A protein surface that mixes greasy side chains, charged groups and exposed backbone poses a chemical puzzle: a binder must cover the nonpolar parts without stranding the polar ones away from water. Here that surface spans helices and loops of a ComEA family DNA-binding protein from Echinimonas agarilytica, and the binder is an antibody Fv.

The target sequence is: MSQPTIAAEPAPSETSVITNKVNINMANAEVIADLLYGIGLKKAEAIVNYRDAHGDFTSIDQLTEVKGVGSALVERNRNFIEI

The starting Fv is: VH: QVQLQESGPGLVKPSETLSLTCTVSGGSISASNYAWGWIRQPPGKGLEWIGSILYSGTTDYNPSLKSRVTISVDTSKNQFSLKMNSMTAADTAVYYCAREFVQLDRDGIPIIRGFFDYWGQGTLVTVSS VL: QSALTQPPSVSGAPGQRVAISCTGSSAYSYLVAILHWYQQLPRTAPKLLIYGNNNRPSGVPDRFSGSQSGTSASLVITGLQPEDEADYFCQSFSNNKKISVFGTGTKVTVL

Predicted starting complex, target first:
Amino acid sequence: MSQPTIAAEPAPSETSVITNKVNINMANAEVIADLLYGIGLKKAEAIVNYRDAHGDFTSIDQLTEVKGVGSALVERNRNFIEI
Amino acid sequence: QVQLQESGPGLVKPSETLSLTCTVSGGSISASNYAWGWIRQPPGKGLEWIGSILYSGTTDYNPSLKSRVTISVDTSKNQFSLKMNSMTAADTAVYYCAREFVQLDRDGIPIIRGFFDYWGQGTLVTVSS
Amino acid sequence: QSALTQPPSVSGAPGQRVAISCTGSSAYSYLVAILHWYQQLPRTAPKLLIYGNNNRPSGVPDRFSGSQSGTSASLVITGLQPEDEADYFCQSFSNNKKISVFGTGTKVTVL
């Protein structure tokens, strides 16, 4: 008679039921492409190439410096990205 | 507190269709931050994900089972269901339903599947001639 | 070939530390970036133990934790108790393939 009573809800807030974040400075392109919406392998490689060339991102908004990564795409993914 | 309970026949003849229903209580099947999954476990073996469904009807299936599986949702009954055609002895397993946490984007749109936080107790389905 | 592979068994005496690895095959190595873990006591349903690598649901003792090291991930149990004797599964979701994947499972034996 097992009940799923010991697994509490994730510790949510209304805006942050977030369990999977990508460290954009550490993750490789395959991880970025899998975890971020609208970012395929080509865009993920561009992100990695950008940080390899220019140093670590210091803000999430800096991702818009990467070709093909616009502000709308960044905003869609903001809750899943960490620096 | 959310609870899930599987119901359906425990015995299925070879080549016939399995039909299982999961009844959700203590929470809404229509919540956008959840999907609803079926997972099976052959006796003495590991867990195999069968498929998941959002309240909207969007489904994802295990590719190895996709040709035989249909998962559906009935929001009016707070239930979701599994149909699996062409059952064989290899399909004998405990079948679990489970709630799958889904991450949302800033607009509240489901984009990433996650973990299974509540599980039914499981129901054994035996395929026997 | 399983997408997520775990050792079939690990063992330890009460009070000891055990670790259960979860390793992605070459095509699935990215899955270990985010793992969830389940405990399955004998003849019961799995229960969520760790989510998002190292988050414990309420009610899970703090002797359970996740450990991440580059291309590998592990569930760590410190202060092993007799009631920890169970099967343990890792799990992840591939957005690229739209599949949820469970690891092969590990039986923990308390000596």

Nothing here is measured; all structures and binding effects are computational predictions. Residues are numbered sequentially along each chain, not by an antibody convention. Each variant is made from, and compared with, the baseline, meaning the best design so far.

Heavy-chain Ile112→Arg + light-chain Ile34→Phe appears beneficial to predicted binding. In CDR-L1, Ile34 rests against target Asn20 and Leu35, and the larger phenylalanine also reaches Ile18. In CDR-H3, Ile112 only grazes target Leu35, and arginine finds no lasting partner. The Fv shifts, gaining a hydrogen bond to target Asn20 but losing contacts with Val17 and Thr19. Wider nonpolar coverage may help, though neither mutation is tested alone. Both enter the baseline.

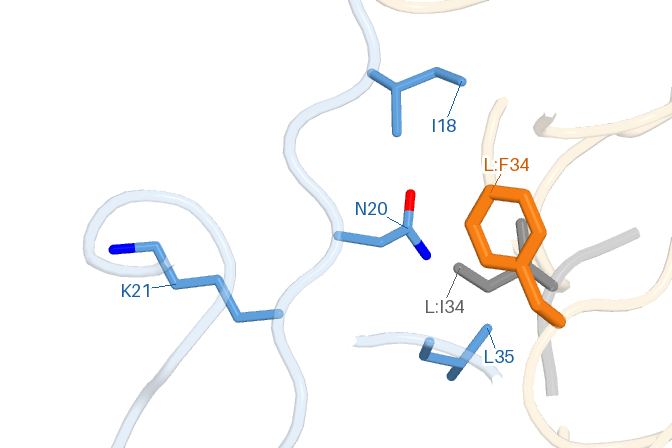
Light-chain Ile34→Phe, with the old side chain gray, the new one orange, and target Ile18, Asn20, Lys21 and Leu35 blue. Only one of the repeated predictions is pictured each time, with dashes for its possible hydrogen bonds; a bond that most other predictions lack is treated as absent in the text.

The light-chain Phe34→Met variant is predicted to bind more strongly. Methionine meets the same target residues, Ile18, Asn20 and Leu35, in an adjusted pose. Its flexible side chain may fit this patch better than a rigid ring, although the contacts alone do not show why. Met34 is kept.

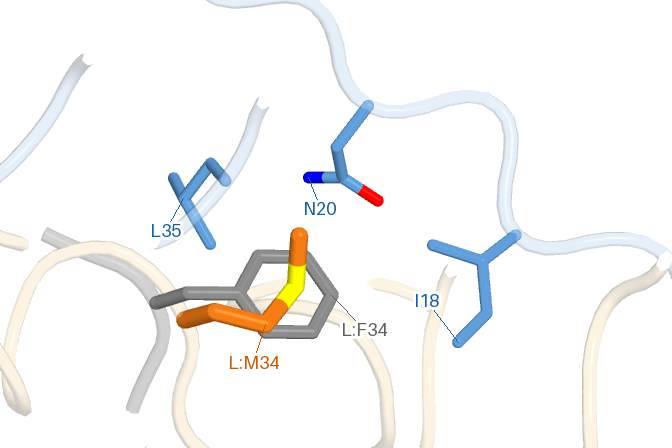
Light-chain Phe34→Met beside target Ile18, Asn20 and Leu35.

Heavy-chain Asp107→Glu + Ile111→Leu is expected to raise affinity for the target. In CDR-H3, leucine retains isoleucine's contacts with target Tyr37 and Phe80 and adds Arg76. Heavy-chain Asp107 brushes that arginine, while glutamate has no consistent contact. Leucine's different branching may suit the aromatic patch, but the credit cannot be divided. Both mutations carry forward.

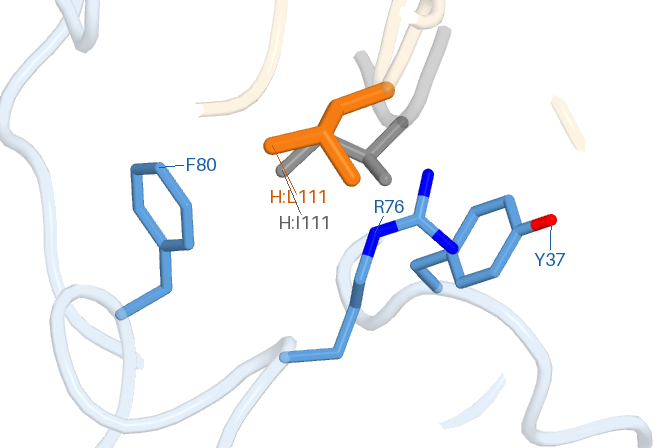
Heavy-chain Ile111→Leu beside target Tyr37, Arg76 and Phe80.

When you put light-chain Asn95→Asp into the binder, predicted affinity falls sharply. This CDR-L3 asparagine lies against target Asp34 and makes a backbone hydrogen bond to it. The variant yields no reliable pose. Since aspartate is nearly the same size, repulsion between the two acids is a plausible cause. The baseline stands.

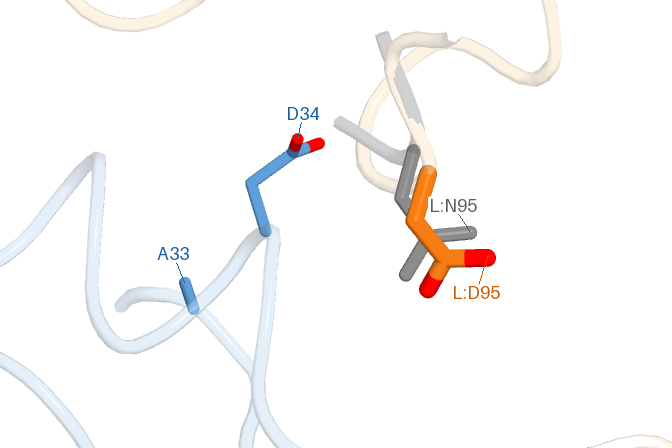
Light-chain Asn95→Asp with target Ala33 and Asp34.

Light-chain Tyr30→Arg + Ala33→Tyr appears highly detrimental to modelled binding. In CDR-L1, Tyr30 covers the target's helical Glu30, Val31 and Asp34, and light-chain Ala33 touches the same valine. The variant cannot be placed with confidence and is dropped. Losing the flat ring, crowding the alanine's space, or both could be responsible.

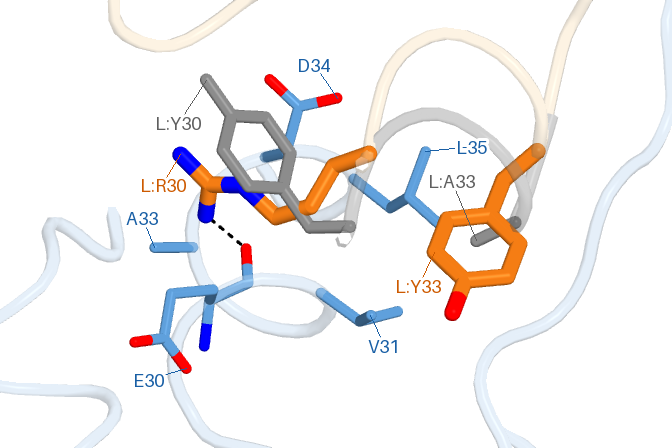
Light-chain Tyr30→Arg + Ala33→Tyr with target Glu30, Val31 and Asp34.

The light-chain Asn53→Thr + Asn95→Met variant is predicted to bind far less strongly. In CDR-L2, threonine turns a glancing contact with target Asn20 into a hydrogen bond. Methionine preserves the backbone bond and packing with target Asp34, and the shifted pose adds contacts elsewhere. These gains leave the decline unexplained, and the variant is set aside.

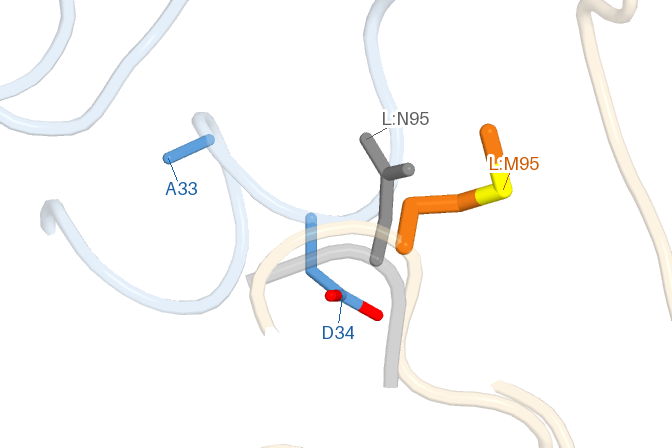
Light-chain Asn95→Met with target Ala33 and Asp34.

Light-chain Tyr30→Arg + Ser94→Asp is expected to lower affinity greatly. It removes the ring from the target helix and puts an acid in CDR-L3 where serine skims target Asp34. No dependable pose emerges, so neither is kept. Arginine might seem a natural partner for this acidic helix, yet both variants with light-chain Arg30 fare poorly, although neither isolates it.

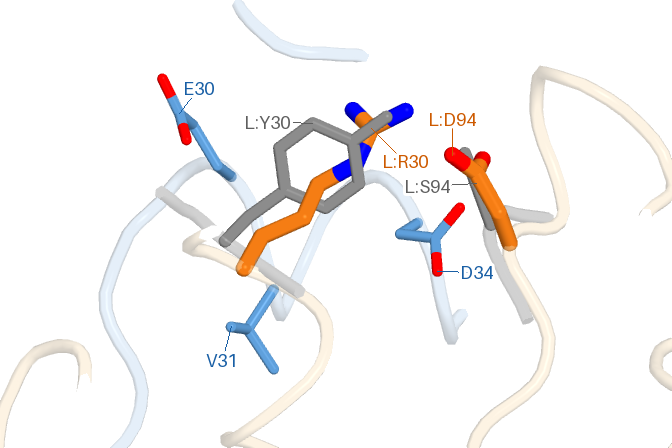
Light-chain Tyr30→Arg + Ser94→Asp with target Glu30, Val31 and Asp34.

When you introduce heavy-chain Leu104→Asp + light-chain Asn95→Gln, computed affinity falls steeply. CDR-H3 position 104 has no stable target contact before or after. Glutamine keeps asparagine's interactions with target Asp34, but the Fv moves and heavy-chain Phe101 leaves target Ile18. The baseline is retained. Acidic, nonpolar and longer amide replacements for light-chain Asn95 all accompany losses, suggesting that both shape and neutrality matter, though only aspartate is tested alone.

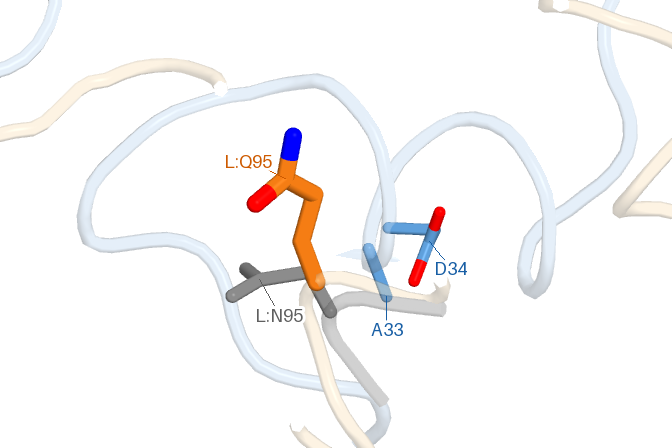
Light-chain Asn95→Gln with target Ala33 and Asp34.

Heavy-chain Gln103→Tyr + light-chain His36→Ile appears very damaging to predicted binding. In CDR-H3, Gln103 hydrogen-bonds to the backbone of target Ile18 and touches Phe80, while CDR-L1 His36 only just reaches that isoleucine. A bulky ring may be unable to reproduce the amide's bond, but without a trustworthy pose this remains a guess. The pair is discarded.

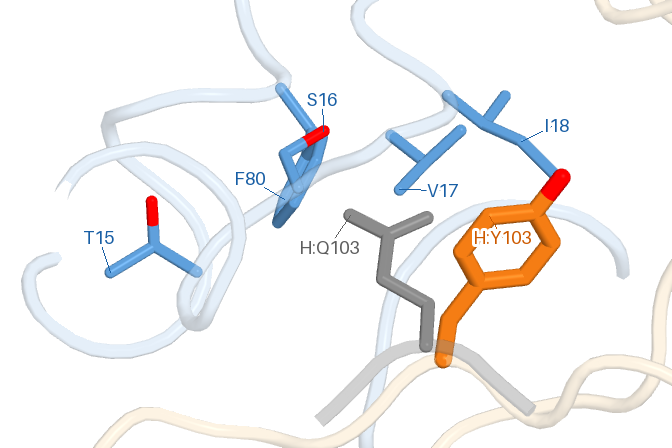
Heavy-chain Gln103→Tyr, laid onto the earlier design's pose, with target Val17, Ile18 and Phe80.

The heavy-chain Phe101→Thr variant is predicted to bind much less strongly. The CDR-H3 ring lies against target Val17 and Ile18, whereas threonine merely grazes Ser16. The pose changes, and light-chain Met34 also loses target Ile18. A small polar side chain probably cannot cover this nonpolar stretch, and Phe101 stays.

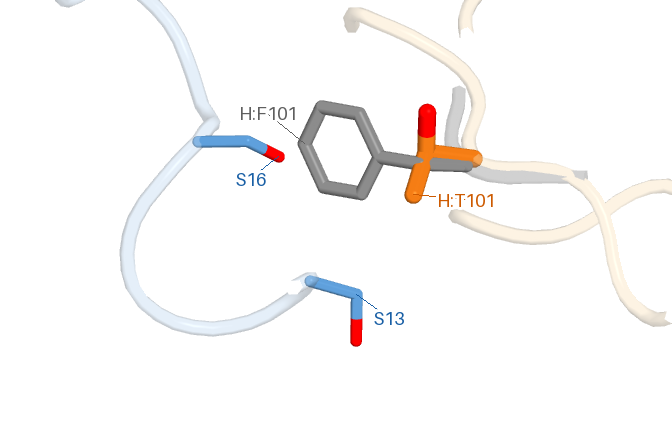
Heavy-chain Phe101→Thr, with the old binder laid onto the new pose, near target Ser13 and Ser16.

Heavy-chain Arg106→Tyr + Phe115→Thr is expected to raise affinity. Both CDR-H3 positions give up contact: 106 loses a faint touch on target Asn79, and 115 trades packing against target Ile18 for a brush with Ser16. As the Fv resettles, heavy-chain Gln103 packs against target Val17 and Ile18, and heavy-chain Glu107 forms a salt bridge with target Arg76, while some other packing disappears. The benefit may therefore be indirect, through loop positioning. This becomes the baseline.

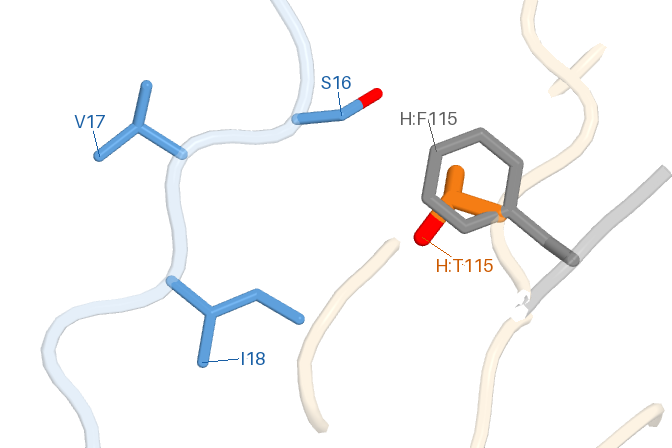
Heavy-chain Phe115→Thr with target Ser16, Val17 and Ile18.

When you put heavy-chain Gly108→Leu + light-chain Tyr51→Arg into the binder, predicted affinity drops markedly. The framework tyrosine lies against target Ser16 and Ile18; arginine loses Ile18 but bonds to the backbone of target Thr15 and Val17. CDR-H3 position 108 has no steady partner either way. Lost aromatic packing or lost glycine flexibility may outweigh the new bonds. Neither mutation is adopted.

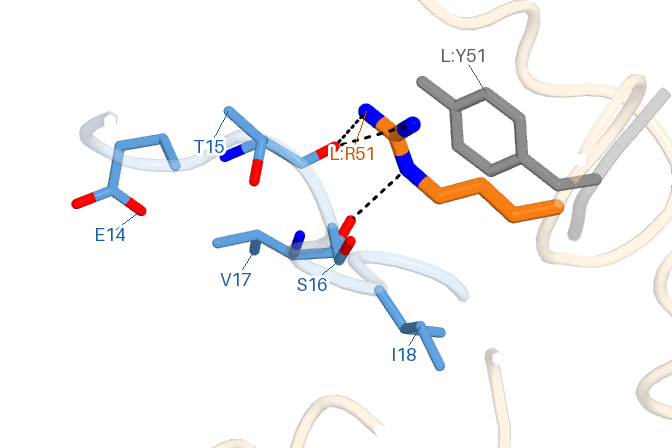
Light-chain Tyr51→Arg with target Thr15, Ser16, Val17 and Ile18.

Light-chain Gly52→Asn appears strongly detrimental to computed binding. The CDR-L2 glycine's backbone hydrogen bond to target Asn20 gives way to simple packing. Despite gains elsewhere, the shifted pose costs heavy-chain packing against target Val17 and Ile18. A side chain here may prevent close approach, and glycine remains.

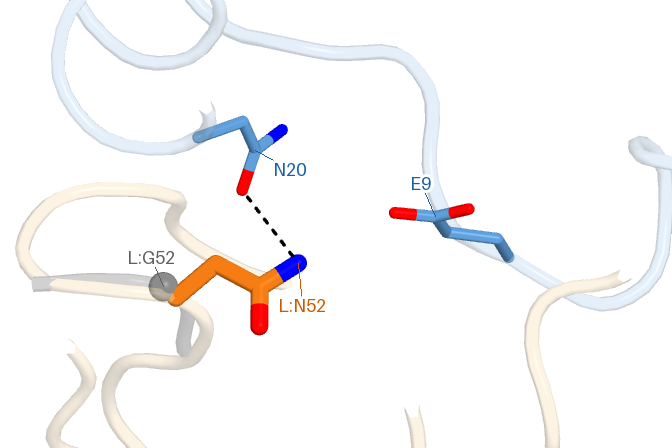
Light-chain Gly52→Asn, with the old binder laid onto the new pose, near target Glu9 and Asn20.

The heavy-chain Tyr34→Leu + light-chain Asn96→Lys variant is predicted to bind far more weakly. CDR-L3 Asn96 holds target Asp34 through packing and both backbone and side-chain hydrogen bonds, while the CDR-H1 tyrosine makes no persistent target contact. No convincing pose is found, and the pair is rejected. Lysine may lack the necessary geometry despite its complementary charge, or the tyrosine may support neighbouring loops.

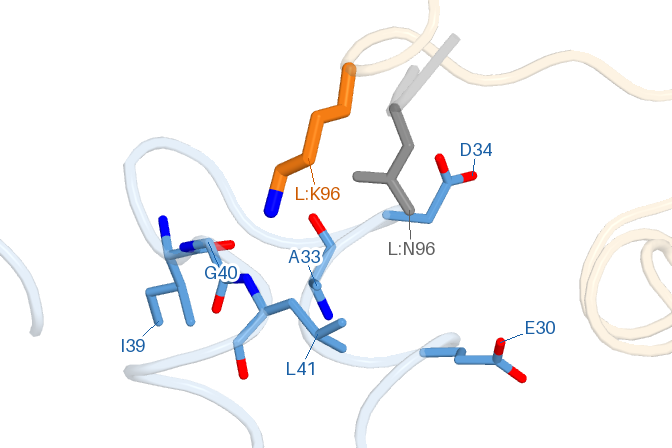
Light-chain Asn96→Lys, laid onto the earlier design's pose, with target Glu30, Ala33 and Asp34.

Heavy-chain Glu107→Asp is expected to leave affinity essentially intact. Either acid forms a salt bridge with target Arg76, suggesting that charge matters more than length at this CDR-H3 position. The baseline keeps glutamate.

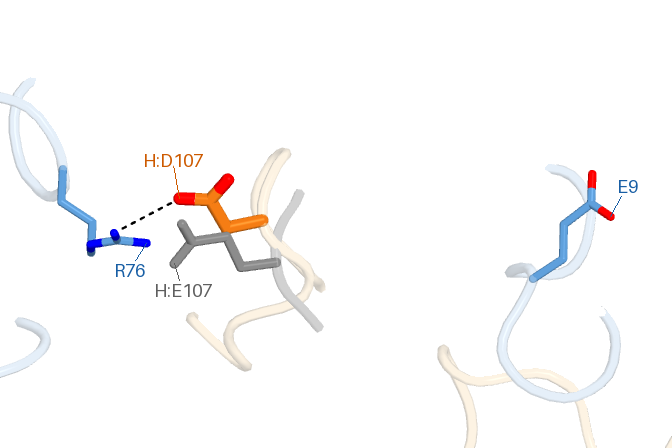
Heavy-chain Glu107→Asp with target Glu9 and Arg76.

The best design carries heavy-chain Arg106→Tyr + Asp107→Glu + Ile111→Leu + Ile112→Arg + Phe115→Thr and light-chain Ile34→Met. It is predicted to bind far better than the starting Fv, with moderate confidence in its modelled interface.

Its sequence is: VH: QVQLQESGPGLVKPSETLSLTCTVSGGSISASNYAWGWIRQPPGKGLEWIGSILYSGTTDYNPSLKSRVTISVDTSKNQFSLKMNSMTAADTAVYYCAREFVQLDYEGIPLRRGTFDYWGQGTLVTVSS VL: QSALTQPPSVSGAPGQRVAISCTGSSAYSYLVAMLHWYQQLPRTAPKLLIYGNNNRPSGVPDRFSGSQSGTSASLVITGLQPEDEADYFCQSFSNNKKISVFGTGTKVTVL

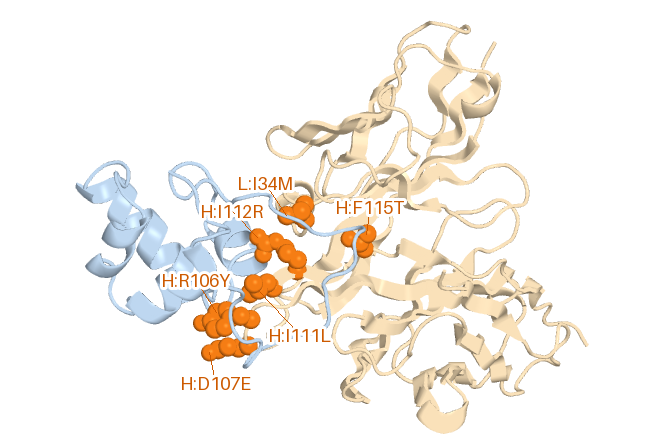
The whole final complex, with the target pale blue, the binder pale orange, and side chains that differ from the start as orange spheres.

Against this target, the predictions favor nonpolar cover for its Ser16–Ile18 loop, supplied by heavy-chain Phe101 and light-chain Met34 and Tyr51. Heavy-chain Gln103 bonds to that loop's backbone, and light-chain Gly52 to nearby target Asn20. Aliphatic heavy-chain Ile109 and Leu111 cover the target's Tyr37 and Phe80 patch, while heavy-chain Arg112 ends up against target Ile18 and Phe80, bonded to the Leu35 backbone. Acids at heavy-chain 105 and 107 pair with target Arg76.

Along the target helix bearing Asp34, the favored light-chain residues are aromatic Tyr30, small Ala33 and the short, neutral amides Asn95 and Asn96. The predictions argue against shrinking heavy-chain Phe101 to threonine, enlarging light-chain Gly52 or making light-chain Asn95 acidic. More tentatively, since the evidence comes from paired mutations, they discourage trading well-seated rings or amides for long, positively charged side chains, even beside the target's acids.